# Reshaping a minibinder against archaeal Spt5

The target was the archaeal transcription elongation factor Spt5.

Target sequence: MPDKPQTQLYAVKVTNGQEKTVAEMLADKAKIEHISVLAILAPSELKGYIIIESVNPHMVDELIRGVRYARERVQGTVSPQEVEHYLETKPAIEGLTEGTLVDVVAGPFKGMQAKVVRVDTSKEEVTIEILEAAFSLPITVHADYVREVKGAN

Starting binder sequence: MTREEAKEIARRYKREHPGMELLFPLFMPKNGLLFVAFRDGDDYYVFVITDDGAVFRIEAESEELAKLAIAFVGGVDPDFVRERVDDFEDVLQ

Predicted structure:
């Protein structure tokens, strides 16, 4: 097994709105054609681009060749700090237990506080009860849409 | 989301939950919200689908409480929800 080859991060320009589709197509192509890439990232905050981790740019170019909606690799590399910024969404299910106070960060309840009443780790879902509602409103949502309120309790 | 996209989403939810009775879809395009309400015996469920693809599932003990929850989420008067069922005829068949 070779010594740990250094990898770098590359940006690939894609058709706006097709970032996830392209990422899935590239992942399938890499698997079928045995093209060695380490990771393919489609951060929701990065429109018109996806990030590919590879040992060299030629693997990225081979991967994107002929793939619909994948346009071109951006010259140069992307710094790890730029990628960390886009990836700073913590797994919300980790550390969430019944009674945890959370903020809702997406959807129509964005900005509201809720209390966790049930956790389903296998589905990565939580059931929460909105504190601002005048009646019982149990809502099940993917854990990515809530964030623990630090310093509460 | 467009009205046609909302119809297709509602059809998909009906297909994906054949063991539950579809009560109604309700599309609020101004808010970017689609509601798809189901009954499963004595239990009621409302899926809330947003423009950005987030999905929330509301549990209610009655159809009236489900409609009250929809009104709360949509920021509308409960009477609006009680008096209106969105006309997605293809979905309700």
């Amino acid at each position: 097994m070779p010594d740990k080859p250094q990898t770098q991060l590359y940006a690939v320009k894609v058709t706006n709105g097709q970032e996830k589709t392209v990422a899935e197509m590239l992942a399938d192509k890499a698997k079928i054609e045995h093209i060695s890439v380490l990771a393919i990232l489609a951060p929701s905050e990065l429109k018109g681009y996806i990030i590919i981790e590879s040992v060299n740019p030629h693997m990225v170019d081979e991967l994107i060749r002929g793939v619909r909606y994948a346009r071109e690799r951006v010259q140069g590399t992307v710094s790890p700090q730029e990628v960390e910024h886009y990836l700073e969404t913590k797994p919300a299910i980790e550390g969430l237990t019944e009674g945890t106070l959370v903020d809702v960060v997406a959807g129509p309840f964005k900005g509201m506080q809720a209390k966790v009443v049930r956790v389903d780790t296998s589905k990565e879902e939580v059931t929460i009860e909105i504190l601002e509602a005048a009646f019982s409103l149990p809502i099940t949502v993917h854990a990515d849409y809530v964030r623990e309120v630090k310093g509460a309790n | 989301m467009t009205r046609e996209e909302a119809k297709e989403i509602a059809r998909r939810y009906k297909r994906e939950h054949p063991g539950m009775e579809l009560l109604f879809p309700l599309f609020m395009p101004k808010n970017g919200l689609l509601f798809v309400a189901f009954r499963d015996g004595d239990d009621y469920y409302v899926f809330v689908i947003t423009d950005d693809g987030a999905v929330f599932r509301i549990e209610a003990e009655s159809e009236e409480l489900a409609k009250l929850a929809i009104a709360f989420v949509g920021g509308v008067d409960p009477d609006f929800v009680r008096e209106r069922v969105d006309d997605f005829e293809d979905v309700l068949q």

All structures and outcomes here were computed, and none was measured.

## 1. Arg57Thr and Ala69Trp

According to the prediction, Arg57Thr with Ala69Trp made the binder worse at holding the target. On the binder's fourth strand, Arg57 had formed a salt bridge with target Glu125 and rested against target Thr140. Threonine kept only the backbone hydrogen bond to Thr140. On the second helix, Trp69 pressed more fully against target Phe135 and Leu137, but binder Phe72 lost touch with target Ala133. Either swap could have been responsible. The starting binder remained the template, the best design so far and the basis for the next.

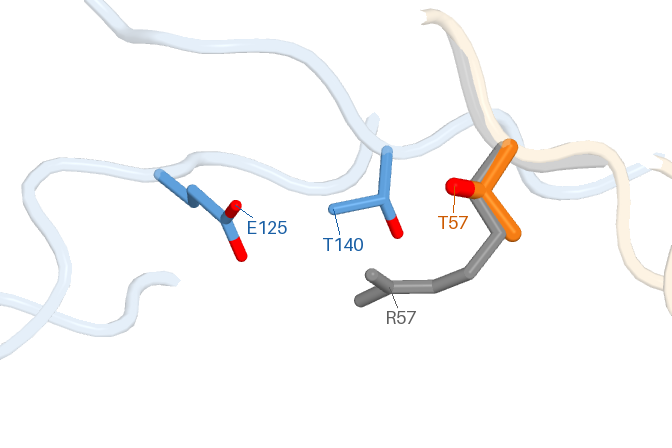
Arg57Thr, with the old side chain in gray, the new one in orange, and target Glu125 and Thr140 in blue. Throughout, dashed lines are the polar contacts of just the one model drawn; the description keeps to bonds found in a majority of the models.

## 2. Ile9Leu

The predicted outcome of Ile9Leu for engagement of the target was essentially no change. Neither side chain at this first-helix position made lasting contact with Spt5, and the two are alike in size and hydrophobicity. The swap was not kept.

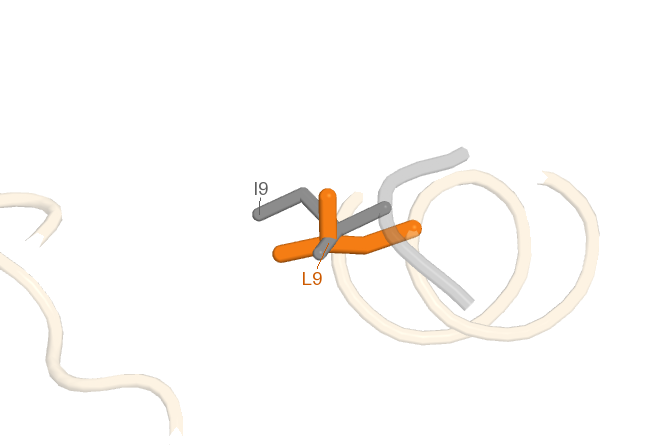
Ile9Leu, with no target residue near enough to draw.

## 3. Val73Thr

The Val73Thr swap seemed to help in the model. Both residues lay against target Pro108 and Phe109 from the binder's second helix, so the contacts did not explain the gain. Threonine keeps valine's small, branched shape while trading a methyl for a hydroxyl, which may have suited a partly exposed spot. This design became the template.

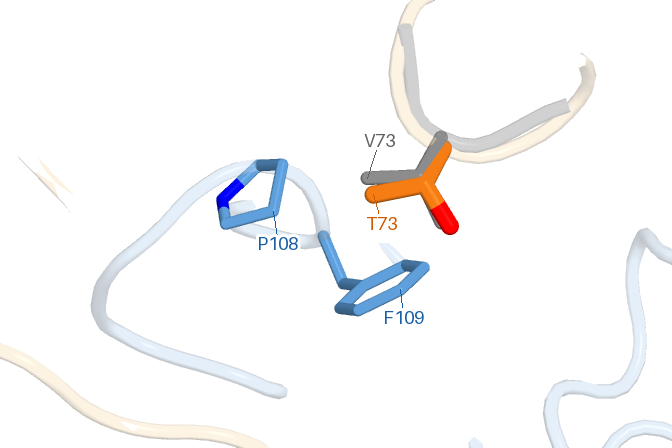
Val73Thr beside target Pro108 and Phe109.

## 4. Leu33Met and Ile58Tyr

After Leu33Met and Ile58Tyr, the predicted affinity was lower. Met33, on the binder's second strand, met target Pro108 as leucine had. Tyr58, on the fourth strand, kept target Leu137 and also reached Ile139, but neighbouring binder Glu59 lost its backbone hydrogen bond to target Pro138. The larger ring may have pried the paired strands apart, although the swaps were not tested separately. Both were dropped.

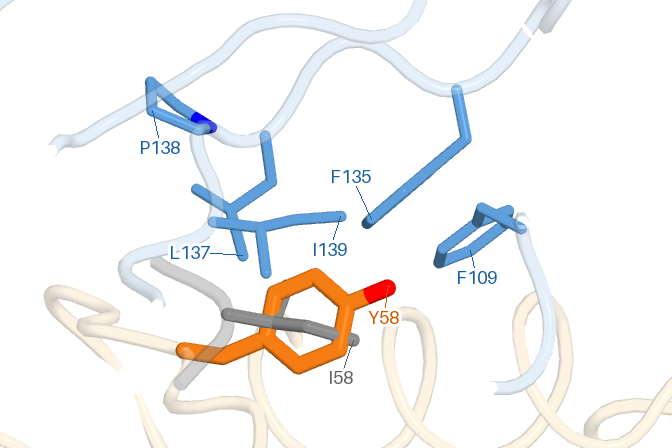
Ile58Tyr among target Phe109, Phe135, Leu137, Pro138 and Ile139.

## 5. Arg57Met and Leu68Ile

With Arg57Met and Leu68Ile, the binder's modelled hold was about unchanged. Met57 gave up the salt bridge to target Glu125 but retained both the backbone bond and the close fit with target Thr140. Ile68, on the second helix, still touched target Phe135. This suggested that a long, flexible side chain at 57 could do much of arginine's work without its charge. The template stood.

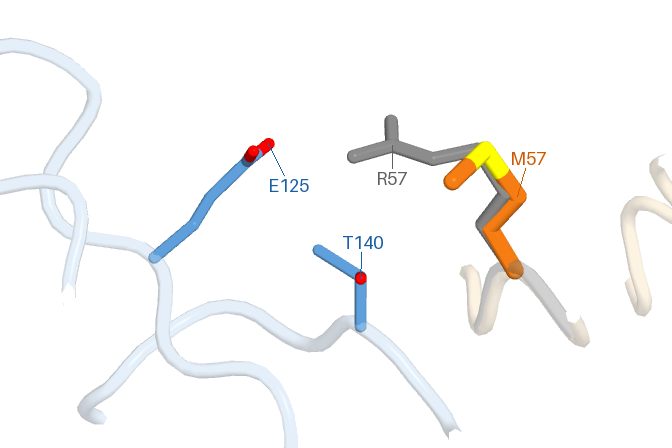
Arg57Met beside target Glu125 and Thr140.

## 6. Glu59Arg and Thr73Glu

In silico, the affinity of the Glu59Arg and Thr73Glu design fell far below the template's. No reliable bound arrangement emerged. In the template, Glu59 formed a salt bridge with target Arg118, so arginine would have set like charges together. Glu73 would have brought a charge against the nonpolar target Pro108 and Phe109. Either was a plausible cause, and neither was kept.

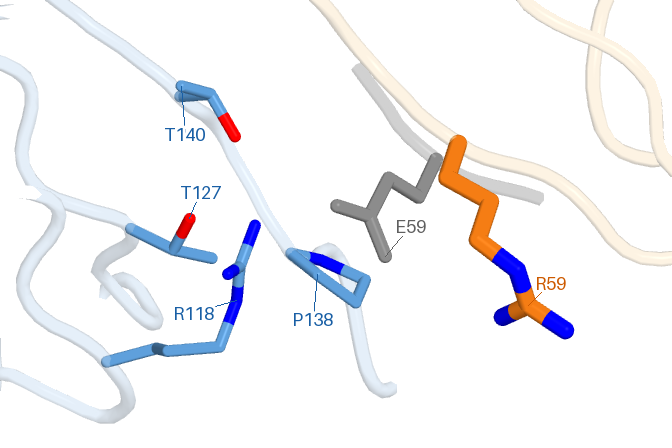
Glu59Arg near target Arg118, Thr127, Pro138 and Thr140.

## 7. Arg57Pro and Thr73Tyr

The prediction was that Arg57Pro with Thr73Tyr made the binder far worse at holding the target. Its placement became uncertain, leaving only the old contacts to reason from. Proline lacks a backbone amide hydrogen and fits strands poorly, so it probably disturbed the pairing with target Thr140. Tyrosine may also have been too large for the space beside target Pro108 and Phe109. Both were discarded.

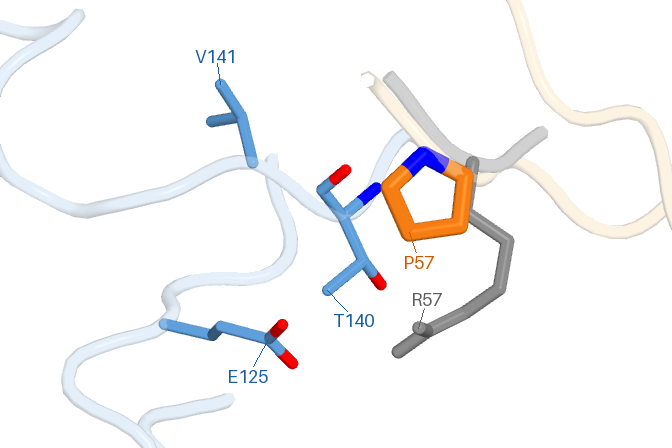
Arg57Pro laid onto the template's pose, near target Glu125, Thr140 and Val141.

## 8. Phe56Trp and Leu68Asn

For Phe56Trp with Leu68Asn, the computed outcome was no real change in engagement. Phe56, on the binder's fourth strand, had nestled among target Gly107, Pro108, Phe109, Ile139 and Val141. Tryptophan kept these and added target Val104, Ala106 and Tyr145, while binder Ile58 reached target Ile139. Asn68, however, only grazed target Phe135. A gain at one site may have offset a loss at the other, or both may have mattered little. The template was retained.

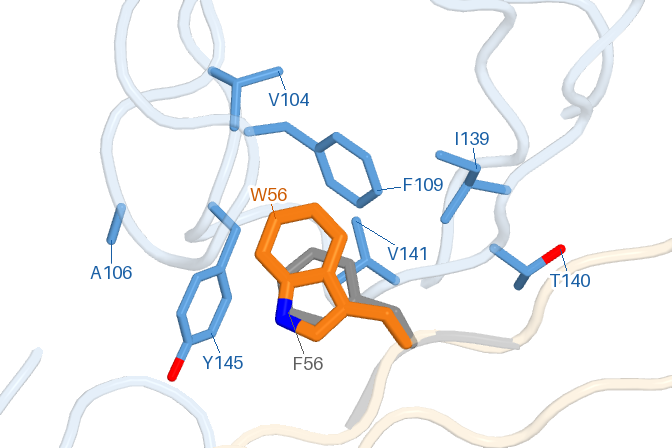
Phe56Trp, with the old binder laid onto the new pose, among target residues including Val104, Phe109, Ile139 and Tyr145.

## 9. Glu8Arg

The Glu8Arg swap seemed to do nothing much in the prediction. This first-helix position had no persistent target partner before or after, which probably explained why even a charge reversal was tolerated. It was not carried forward.

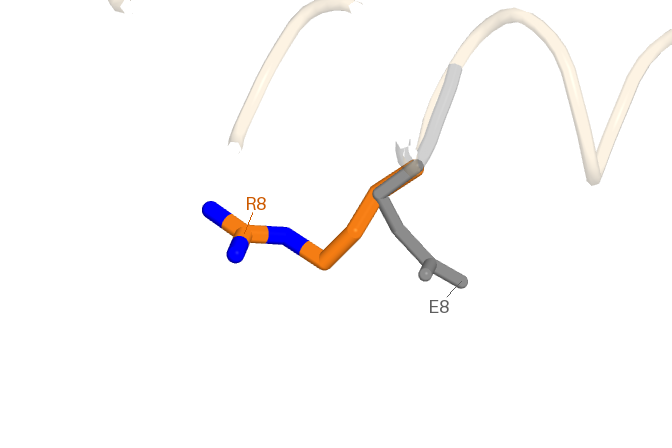
Glu8Arg, with the old binder laid onto the new pose and no target residue close enough to show.

## 10. Glu59Leu and Leu68His

After Glu59Leu and Leu68His, the computed affinity was lower. Leu59 preserved the backbone bond to target Pro138, but lost its snug fit against that proline and the salt bridge to target Arg118. His68 scarcely reached target Phe135. Both sites gave up contact, so the cost could not be assigned to one, and the template stayed.

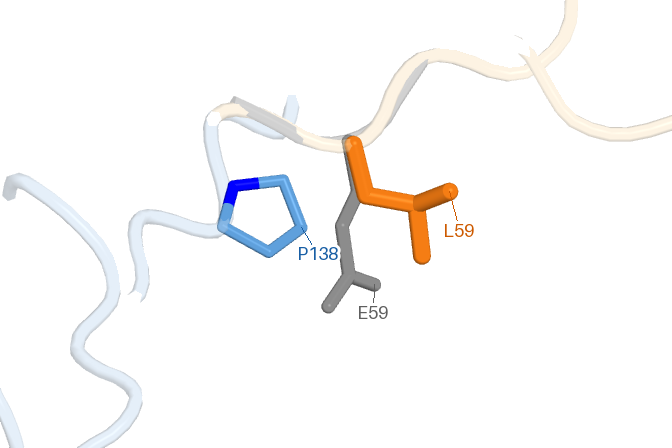
Glu59Leu beside target Pro138, with the old binder laid onto the new pose.

## 11. Met28Arg and Leu68Lys

With Met28Arg and Leu68Lys, the predicted hold loosened. Position 28, on the binder's first strand, had no stable contact with the target in either form. Lys68 still leaned on target Phe135, presumably through its hydrocarbon stem. The contacts offered no explanation, though a new charge at 28 might have unsettled the binder's own fold. The pair was set aside.

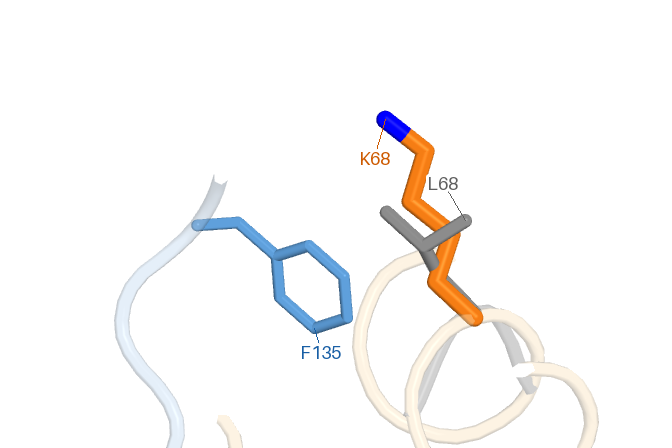
Leu68Lys beside target Phe135.

## 12. Arg57Tyr

In silico, the Arg57Tyr design's affinity declined relative to the template. Tyrosine stayed against target Thr140 and kept the backbone bond, but lost the salt bridge to target Glu125. Methionine had lost that bridge in design 5 without evident cost, albeit alongside another swap, so the rigid ring may have mattered as well as the missing charge. Arg57 stayed.

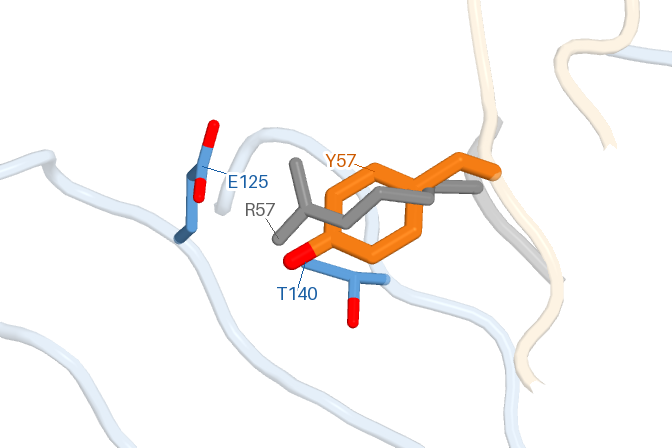
Arg57Tyr beside target Glu125 and Thr140.

## 13. Leu33Phe and Glu59Leu

According to the model, Leu33Phe with Glu59Leu left the binder worse at holding the target. Phe33 maintained the contact with target Pro108, while Leu59 again kept only its backbone bond to target Pro138. Two losing designs now shared Glu59Leu, suggesting that the bridge to target Arg118 was valuable, though neither isolated it. The template was unchanged.

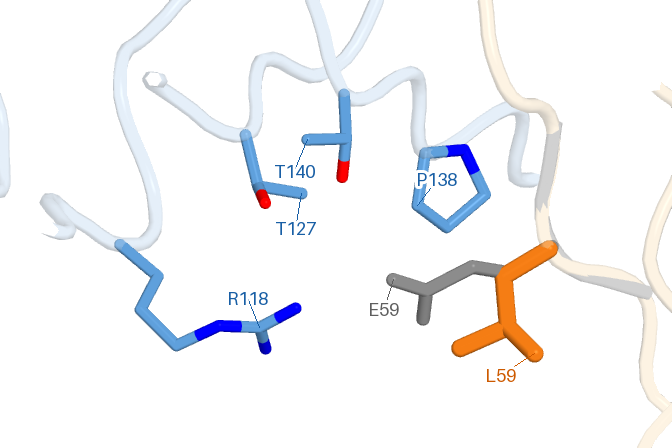
Glu59Leu near target Arg118, Thr127, Pro138 and Thr140.

## 14. Ile58Tyr and Thr73Leu

The predicted outcome of Ile58Tyr with Thr73Leu was a large loss of engagement. Leu73 touched target Phe109 and Leu137 but left Pro108, while Tyr58 lay against target Leu137 and Pro138. Binder Thr50 and Asp52 picked up contacts with target Gly107, yet binder Glu59 lost both its bridge to target Arg118 and its backbone bond to Pro138. That bond had also vanished with Tyr58 in design 4. The added bulk may have tilted the binder, lifting one end of its strand. Neither swap survived.

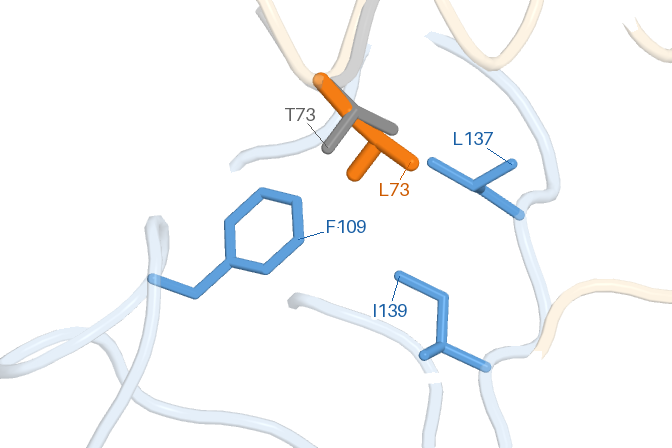
Thr73Leu near target Phe109, Leu137 and Ile139, with the old binder laid onto the new pose.

## 15. Arg57Asn and Thr73Trp

The Arg57Asn and Thr73Trp swaps seemed to hurt badly in the prediction. The binder could not be placed with confidence. Asparagine could not have sustained the salt bridge to target Glu125, and tryptophan probably crowded target Pro108 and Phe109. Every design enlarging binder residue 73 had fared far worse, although always with a second swap. The template stood.

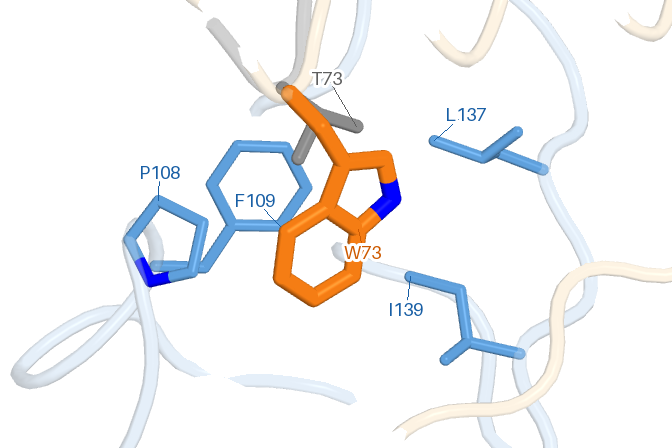
Thr73Trp near target Pro108, Phe109, Leu137 and Ile139.

## 16. Phe56Tyr

After Phe56Tyr, the expected affinity was lower. The ring kept its neighbours and even gained hydrogen bonds to the backbone of target Ala106 and Gly107. Burying a hydroxyl means stripping away its water, and in this largely nonpolar pocket the new bonds may not have repaid that cost. Phe56 was retained.

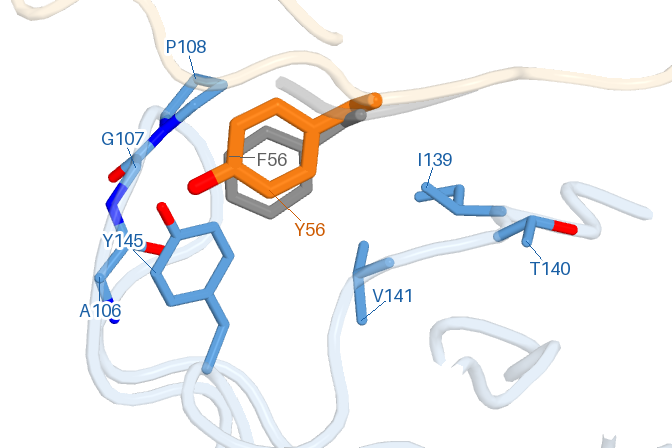
Phe56Tyr among target residues including Ala106, Gly107, Pro108, Ile139 and Val141.

## 17. Ala54Met and Leu68Lys

With Ala54Met and Leu68Lys, the modelled hold tightened. On the fourth strand, Ala54 had touched only target Tyr145, whereas the longer methionine also reached target Ala106 and Gly107. Binder Phe56 gained contact with Tyr145 too, and Lys68 stayed against target Phe135. The wider nonpolar coverage made Met54 the likelier contributor, but it was never tested alone. Both swaps entered the template.

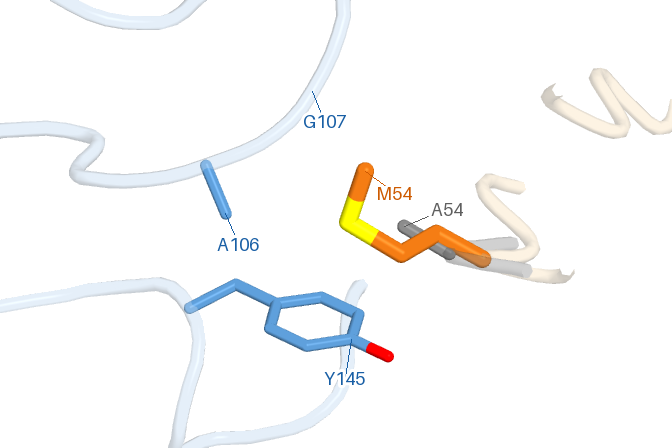
Ala54Met beside target Ala106, Gly107 and Tyr145.

## 18. Asp52Glu and Gly74Leu

In silico, the affinity of the Asp52Glu and Gly74Leu design improved over the template. In a binder loop, Glu52 made a backbone hydrogen bond with target Thr15, where aspartate had had no regular partner. Position 74, on the second helix, made no lasting target contact either way. Elsewhere, binder Glu5 formed a salt bridge with target Arg68, binder Gly53 made a backbone hydrogen bond with target Gln18, and binder Ile58 met target Ile139. These scattered gains suggested a small reseating of the complex, which either swap might have caused. Both were kept.

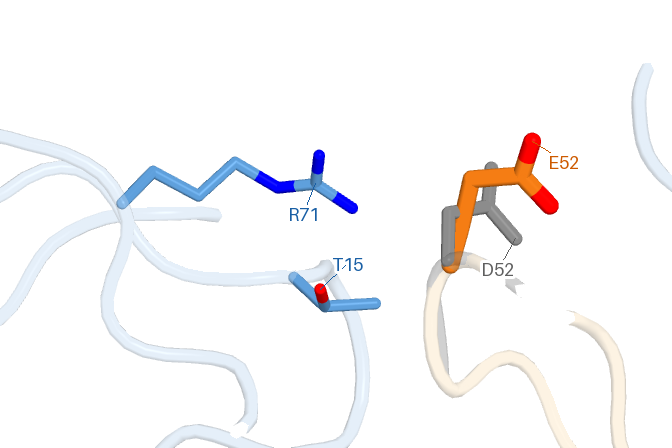
Asp52Glu near target Thr15 and Arg71, with the old binder laid onto the new pose.

## What Spt5 wanted from a binder

Design 18 was the best overall, carrying Asp52Glu, Ala54Met, Leu68Lys, Val73Thr and Gly74Leu. It was predicted to be far better than the start, with a confidently modelled interface.

Final binder sequence: MTREEAKEIARRYKREHPGMELLFPLFMPKNGLLFVAFRDGDDYYVFVITDEGMVFRIEAESEELAKKAIAFTLGVDPDFVRERVDDFEDVLQ

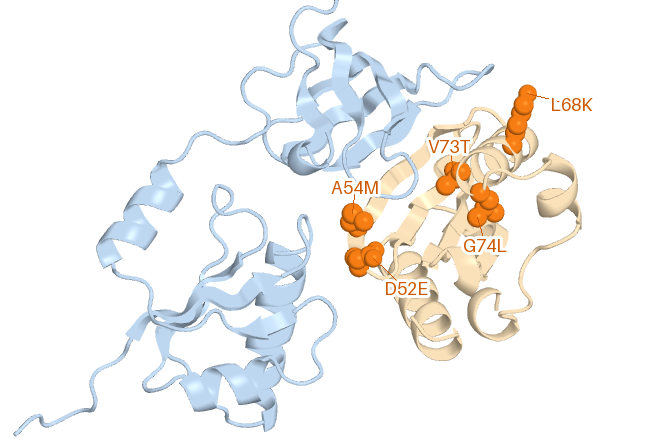
The final complex, with the target in pale blue, the binder in pale orange and the changed side chains as orange spheres.

The predictions favored a binder whose fourth strand paired with the target backbone, residue 57 with target Thr140 and residue 59 with target Pro138. Along that strand they favored methionine at 54, an aromatic ring without a hydroxyl at 56, isoleucine over tyrosine at 58, and glutamate at 59 facing target Arg118. Position 57 seemed to suit a long, flexible side chain. Its salt bridge to target Glu125 was absent from the final model and appeared dispensable.

On the binder's second helix, Phe72 covered a largely hydrophobic target patch including Phe109, Met112, Ile130, Phe135 and Leu137, and small threonine did best at 73. Position 68 accepted isoleucine or lysine against target Phe135, depending on the accompanying swap. Glu52 and Leu74 were favored as a pair.

The predictions disfavored tyrosine at binder positions 56 and 57. On the less direct evidence of paired swaps, they also argued against bulk or charge at 73, proline or short side chains at 57, and losing the acid at 59. Extra contacts did not pay when the strand pairing was disturbed.